A phenylalanine on a β-strand sits at the heart of this site on the single-stranded DNA-binding protein of Methanobrevibacter sp. The binder is a nanobody, numbered sequentially along its chain. Nothing here is measured: every structure and outcome is a computed prediction.

Target: MANINQVVLEGNLVKAAELSRWNDGTPYCRFTLANNESYKDKDGNWIDIPSFIDCVCKGAYAESMHKHLLKGRHITITGRIKQSRWTDEAGNKRSAIVIKVNEISLSPGSFQKEGQGLQQNQNQTPAQNQYQNNEPEYDAEADYVDSDIPF

Starting binder: QVQLVESGGGLVQAGGSLRLACIASGRTSDILAMAWFRQAPGKEREFVAAILDYNGNTYYGESVKGRFTISRDNAKNTVYLQMNRLKPEDTAVYFCAALTGGSGRLVSSSGYDFWGQGTQVTVSS

The two are predicted to dock like this:
């Protein structure tokens, strides 16, 4: 009997997503999101402190979305927490937590700006509503048991 | 593999300034953030400052805000910590650290994968 496992997470990509393939040719896309928590400092000002969350997206959806998952892009994802476990070469047991992404919503025309004045740059591409997140990929083919997660 | 080497520490009078440098080598393209931490004798390691790779944003611990400035020279894979108006309380070993993996907070030392050997800063009254 499957239990509930749902995550909704918002953040900015810290690097362009990496597209790779499993041995059977299945594409997958790895990326890391910076997710901010806000704190009030001693002077009463709000500051945002990021946490970094590793994500993986699989299948044809990952391949089609990869070209949009650029450094600094702001996105919202849905998915589930997945634990990966392995024994390293020294015999130590290791584990990692990643988000197995189901759906990606691209923020329209918004990026968390890099720390320099790139906005004066004229090379703006119209950042349009690329996805309405209203096209559910059929989840019946999600790989439930996966012992070869690359993390 | 990332290797970090700090320099620039030393002895300075209260009110003075020092500039620390941290040179990164190896797989520097994997670095998500560079930070400085410090540890005084008998105390826990304290977050000092950090700079993010992807947007260049900087972050400072409360005790150094307004006095210290972190900056990066990407051409030299070097991160600097300019320390102004130094106080005896700033006396510590300063460590450069690099964050390359996920699942961590920027201001927590446990999130950092690679560390330098540290450089001593001593501020005399």
């Amino acid at each position: 009997m499957a239990n509930i496992n749902q995550v909704v997470l918002e953040g900015n990509l810290v690097k362009a997503a990496e597209l790779s393939r499993w041995n059977d040719g299945t594409p997958y896309c790895r990326f890391t999101l910076a997710n901010n928590e806000s704190y009030k400092d001693k002077d009463g000002n709000w500051i945002d402190i990021p946490s970094f969350i590793d994500c993986v997206c699989k299948g044809a959806y990952a391949e089609s979305m990869h070209k949009h998952l650029l450094k600094g892009r702001h996105i919202t994802i849905t998915g589930r927490i997945k634990q990966s476990r392995w024994t390293d070469e020294a015999g130590n047991k290791r584990s990692a937590i990643v988000i197995k992404v189901n759906e990606i919503s691209l923020s329209p025309g918004s990026f968390q700006k890099e720390g320099q004045g790139l906005q004066q740059n004229q090379n703006q591409t119209p950042a349009q509503n690329q996805y309405q997140n209203n096209e559910p990929e059929y989840d019946a083919e999600a790989d439930y048991v996966d012992s070869d997660i690359p993390f | 593999q990332v290797q970090l080497v700090e320099s620039g520490g030393g002895l300075v009078q209260a009110g003075g300034s020092l500039r620390l440098a941290c040179i990164a080598s190896g797989r520097t393209s994997d670095i998500l953030a560079m930070a400085w931490f410090r540890q005084a004798p008998g105390k826990e390691r304290e977050f000092v400052a950090a700079i993010l790779d992807y947007n260049g944003n900087t972050y400072y611990g409360e005790s150094v805000k307004g006095r210290f400035t972190i900056s990066r020279d990407n051409a030299k894979n070097t991160v600097y910590l300019q320390m102004n108006r130094l106080k005896p309380e700033d006396t510590a070993v300063y460590f450069c650290a690099a964050l390359t993996g996920g699942s961590g907070r920027l201001v927590s030392s446990s999130g950092y994968d690679f560390w330098g050997q540290g450089t001593q800063v001593t501020v005399s009254s």

At the start, binder L99 and L106 in CDR3 lie against that phenylalanine, target F52, while G104 and L106 make backbone hydrogen bonds to its strand. In CDR2, binder Y54 rests against target N12, V14, A34, K71 and G72. Binder D30, D53 and K65 form salt bridges with target K15, K71 and D41, respectively. Each mutant is compared with the parent, the best design so far.

## Mutant 1: R105Q

How does R105Q in CDR3 alter the interaction with the target?

Result: The predicted interaction is essentially unaltered, so the parent stays. Glutamine keeps arginine's hydrogen bond to target Y39 and adds contact with target I49 in a shifted pose. The positive charge seems dispensable.

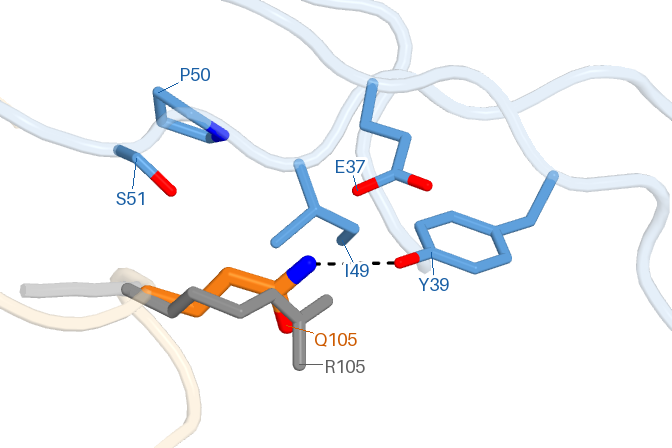
R105Q near target Y39, I49 and P50, with the old side chain gray, the new one orange and target residues blue. In every panel, a dashed line is a polar contact in that particular model; the description keeps to bonds found in a majority of the models.

## Mutant 2: L52F

Does L52F in CDR2 push affinity up or down?

Result: Sharply down, in the prediction. The binder's leucine only grazes target P50 and F52, and the mutant has no reliable placement. An aromatic ring may be too bulky here.

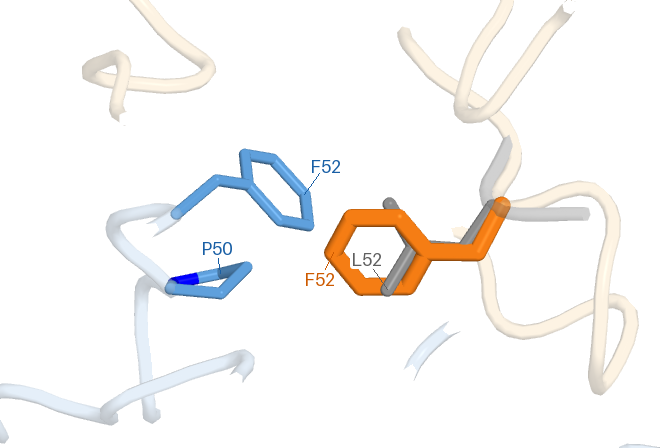
Binder L52F laid onto the parent's pose, beside target P50 and F52.

## Mutant 3: G104A

Is G104A in CDR3 a good or bad idea for binding?

Result: Neither; predicted binding holds steady, and glycine stays. Alanine preserves the backbone hydrogen bond to target F52, and a shift brings binder L32 against that residue. A methyl group apparently fits without helping.

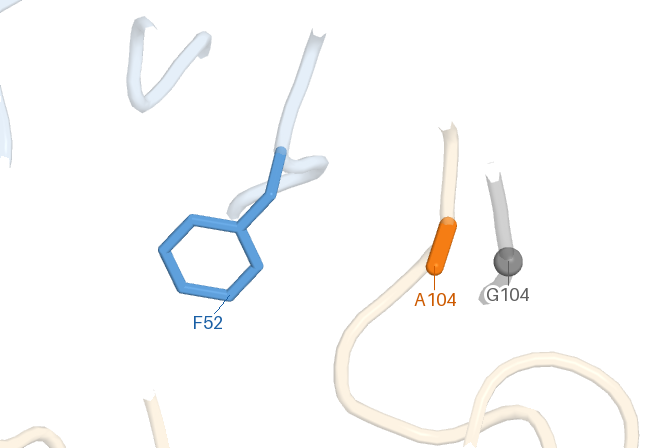
G104A beside target F52.

## Mutant 4: L99I

Would passing over L99I in CDR3 mean missing a better binder?

Result: Yes, it is predicted to bind better and becomes the parent. Both isomers contact target F52, but the pose shifts and binder A33 joins them. Isoleucine branches closer to the backbone, which may seat the ring more snugly.

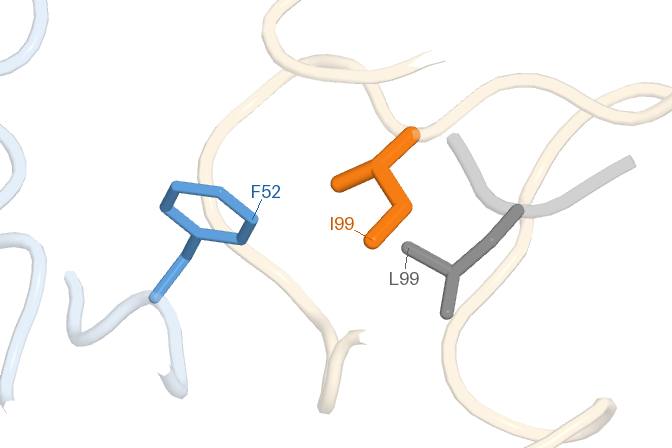
L99I beside target F52.

## Mutant 5: S29T

What does S29T in CDR1 do to the interaction?

Result: The modelled interaction is about as strong, and serine stays. A hydrogen bond to target K15, involving the backbone, gives way to a glancing contact as the pose shifts. That bond probably contributes little.

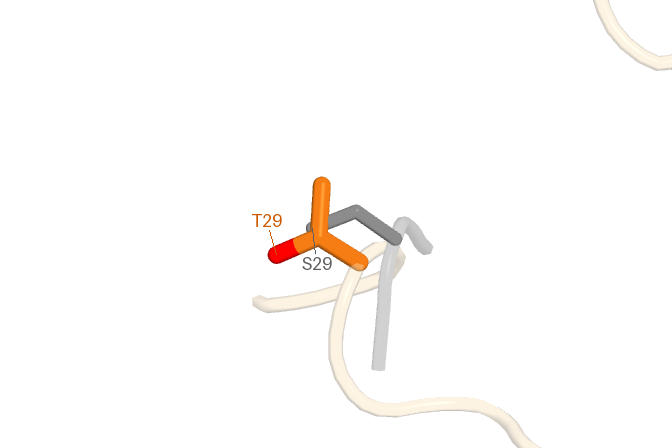
S29T, with no target residue close enough to draw.

## Mutant 6: D30P and L32N

Do D30P and L32N, both in CDR1, raise or lower affinity?

Result: They lower predicted affinity and are discarded. Proline loses aspartate's salt bridge to target K15. Asparagine still meets target V14 and F52 but leaves K15, and it puts a polar amide on a greasy surface. Binder R105 gains a salt bridge to target E37 in the shifted pose, apparently too little compensation. Either edit could be responsible.

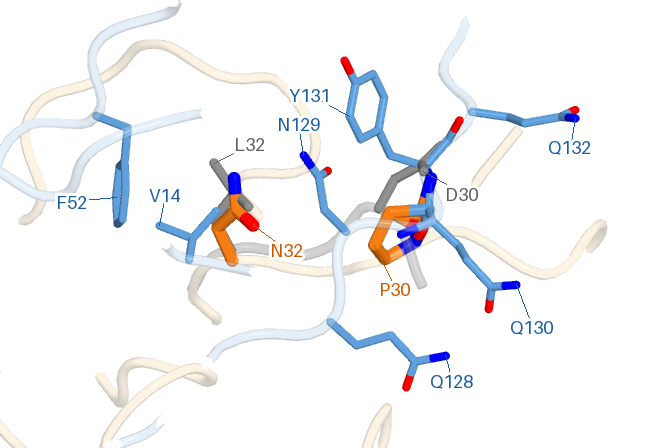
D30P and L32N, with the parent laid onto the new pose, and target V14, F52 and Q128 to Q132.

## Mutant 7: G56P and Y59N

Are G56P and Y59N in CDR2 good or bad for binding?

Result: Bad; predicted binding drops, and the parent stays. Binder position 56 makes no lasting contact before or after. Tyrosine 59 lies against target P50, whereas asparagine hydrogen-bonds to target D48 in a different pose. Losing the ring contact could hurt, as could a proline stiffening the loop; the pair cannot separate them.

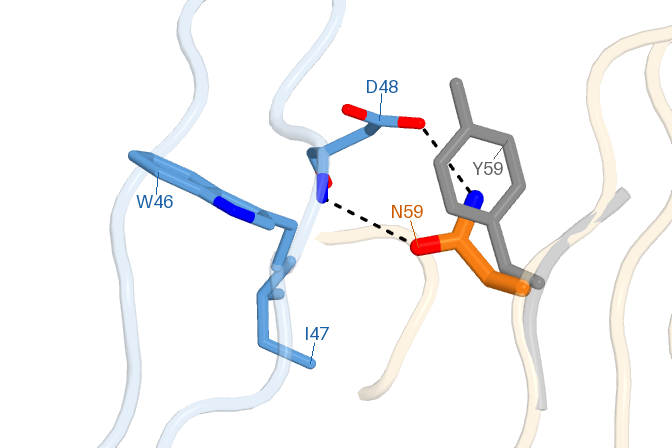
Y59N near target W46, I47 and D48, with the parent laid onto the new pose.

## Mutant 8: G102F

Would leaving out G102F in CDR3 cost us a better binder?

Result: No, predicted binding declines steeply. Glycine brushes target F52 and D54, while the mutant finds no convincing pose. The loop may lack room for a ring, or may need glycine's flexibility.

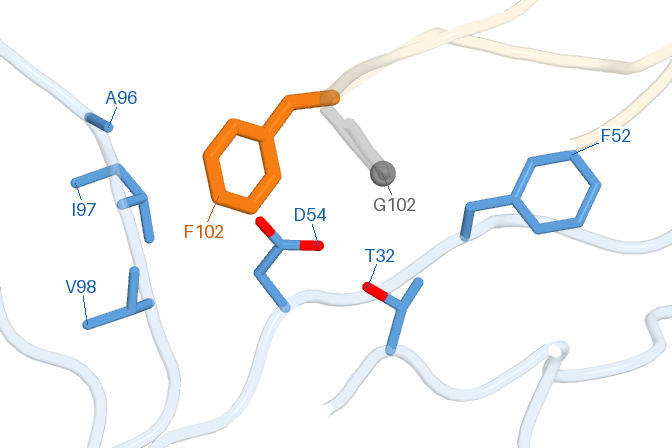
G102F near target T32, F52, D54 and A96 to V98.

## Mutant 9: I99Q

How does I99Q in CDR3 change the interaction?

Result: The predicted interaction is diminished, so isoleucine stays. Glutamine still touches target F52, and the shifted pose even adds a backbone hydrogen bond from binder S103 to that residue. The likely cost is a polar amide where a hydrocarbon suits the ring better.

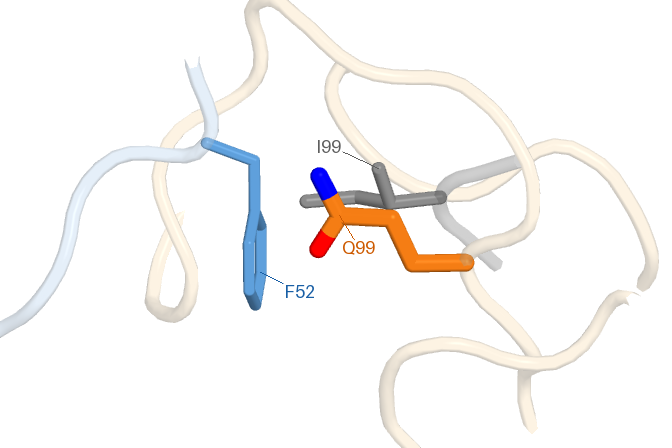
I99Q beside target F52.

## Mutant 10: G104S

Which way does G104S in CDR3 move affinity?

Result: Neither way, by prediction, and glycine stays. Serine only skims target P50 and S51, and the backbone bond to target F52 passes to binder S103. Binder L106 loses its backbone bond to P50, and V107 leaves target I49. The contacts do not explain why these losses cost so little.

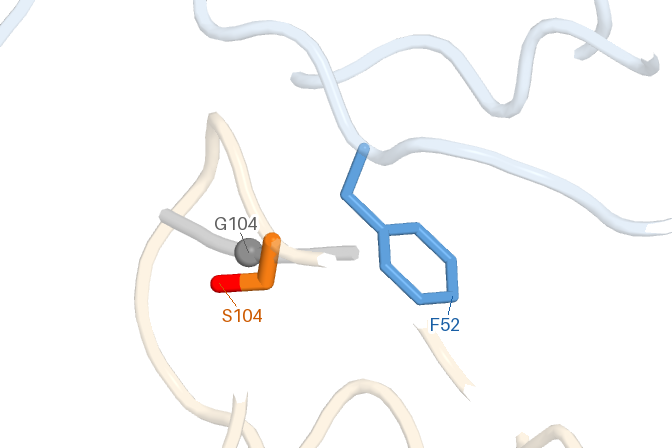
G104S beside target F52.

## Mutant 11: L32I

Is L32I in CDR1 a good or bad move for binding?

Result: Good; predicted affinity rises, and this becomes the parent. Isoleucine keeps leucine's contacts with target V14 and F52 but lets go of K15. As the pose shifts, binder L106 gains contact with F52 and A33 loses it. The benefit plausibly comes from a better hydrophobic fit around the ring.

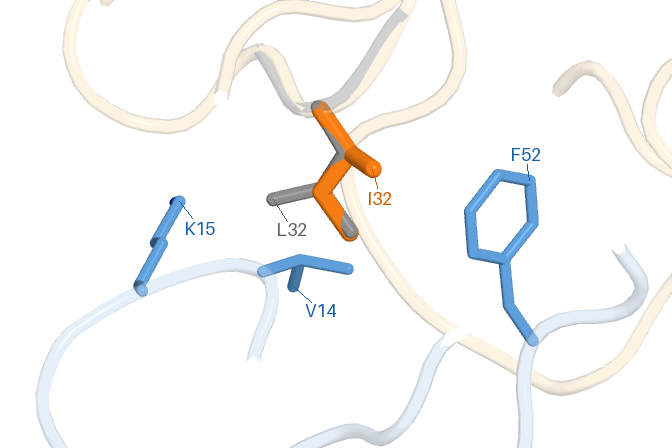
L32I near target V14, K15 and F52, with the parent laid onto the new pose.

## Mutant 12: L52Q and N57T

Would skipping L52Q with N57T, both in CDR2, mean missing a better binder?

Result: No, it is predicted to bind about the same, and the parent stays. Glutamine takes over leucine's contact with target F52, while binder position 57 makes no steady contact either way. Binder Y54 slips off target A34. In this pairing, position 52 seems to tolerate a flexible polar side chain.

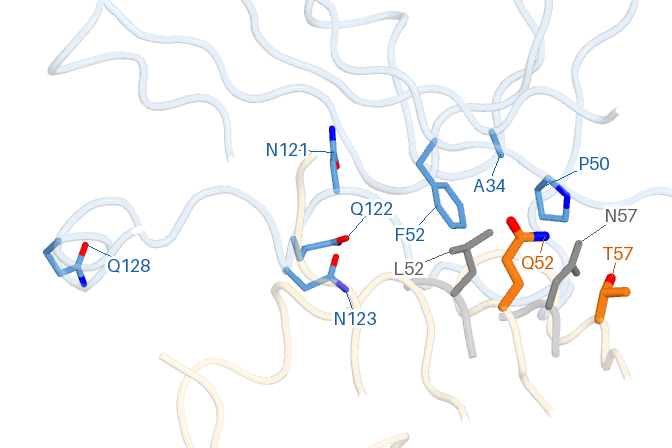
L52Q and N57T, with target A34, P50, F52, N121 to N123 and Q128.

## Mutant 13: L52V and R105Q

How do L52V in CDR2 and R105Q in CDR3 alter the interaction?

Result: The predicted interaction is enhanced, and both edits enter the parent. Valine maintains contact with target F52. Glutamine retains the hydrogen bond to target Y39 and now nestles against Y39 and I49. The pose shifts, and binder S103 gains a backbone bond to F52.

A smaller residue at binder position 52 may let CDR3 settle closer. However, L52V is untested alone, and R105Q was neutral on an earlier parent, so the credit belongs to the pair.

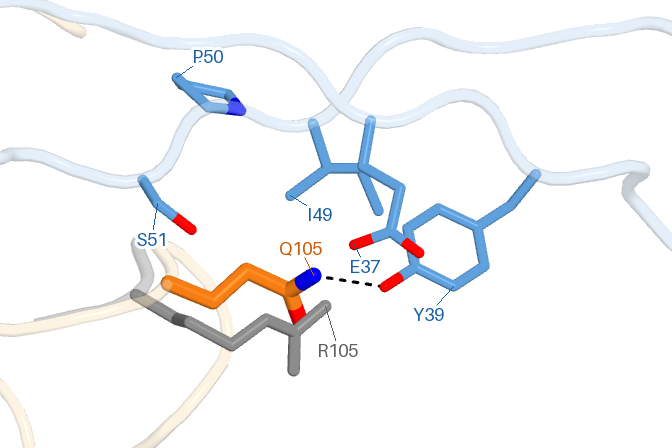
R105Q near target E37, Y39 and I49 to S51.

## Mutant 14: L106S

Does L106S in CDR3 send affinity up or down?

Result: Far down, as modelled, so leucine stays. It covers target P50 and F52 and makes a backbone bond to P50, whereas the mutant cannot be placed with confidence. Serine offers the same backbone groups, so the missing hydrophobic side chain is the likely cause.

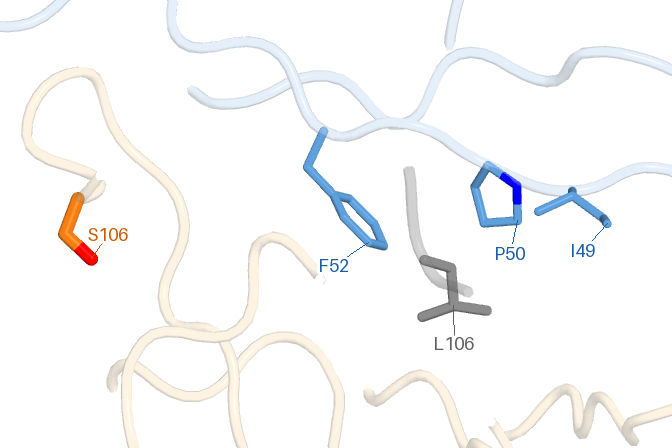
L106S laid onto the parent's pose, near target I49, P50 and F52.

## Mutant 15: L106S and S110D

Is L106S together with S110D in CDR3 good or bad for binding?

Result: Bad; predicted binding falls steeply, and neither edit is kept. Serine 106 loses leucine's hold on target P50 and F52, and binder position 110 has no stable contact before or after. In the shifted pose, binder A33 reaches F52, but Q105 loses its hydrogen bond to target Y39 and its contact with I49, and E62 leaves target K42. L106S alone is similarly damaging, and S110D offers no evident rescue.

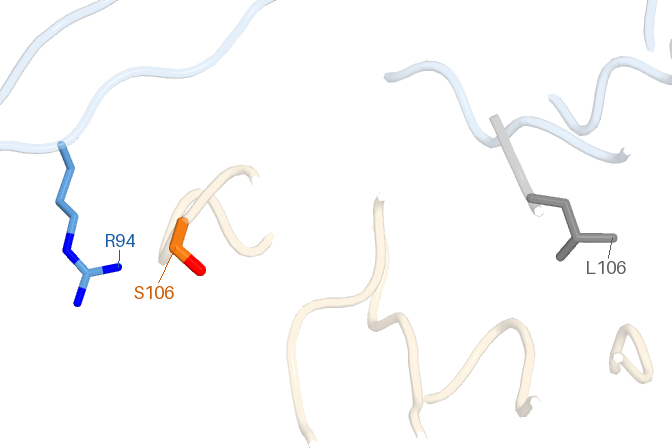
L106S with target R94, the parent laid onto the new pose.

## The best design

Mutant 13 is the best overall, carrying L32I, L52V, L99I and R105Q. It is predicted to bind far better than the starting design, with a confidently modelled interface.

Final binder: QVQLVESGGGLVQAGGSLRLACIASGRTSDIIAMAWFRQAPGKEREFVAAIVDYNGNTYYGESVKGRFTISRDNAKNTVYLQMNRLKPEDTAVYFCAAITGGSGQLVSSSGYDFWGQGTQVTVSS

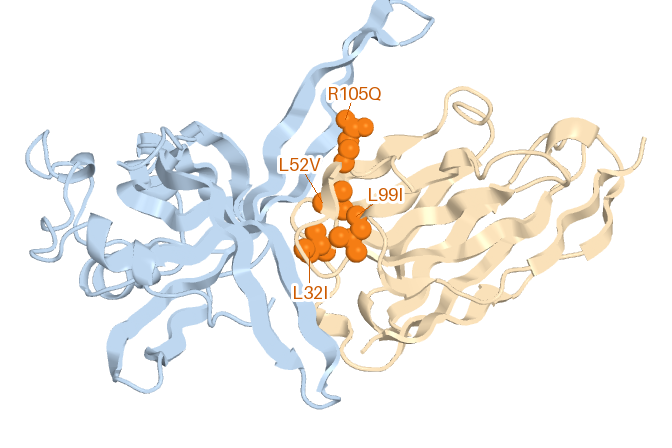
The final complex, with the target pale blue, the binder pale orange and the changed side chains as orange spheres.

## What this target wants

The predictions favor aliphatic side chains around target F52: isoleucine at binder positions 32 and 99, and leucine at 106, which also covers target P50. Valine at 52 does well when paired with glutamine at 105, which hydrogen-bonds to target Y39. CDR3 runs along the target strand through backbone bonds from S103, G104 and L106, and position 104 accepts glycine, alanine or serine.

Around this core, the best model retains binder Y54 against the target's V14 patch, Y59 against P50, V107 against I49, and the salt bridges from D30, D53 and K65. None of these is tested alone.

The predictions argue against phenylalanine at binder 52 or 102, glutamine at 99 and serine at 106, as well as the pairs D30P with L32N and G56P with Y59N. Overall, they favor modest changes in shape that preserve the hydrophobic cover of target F52.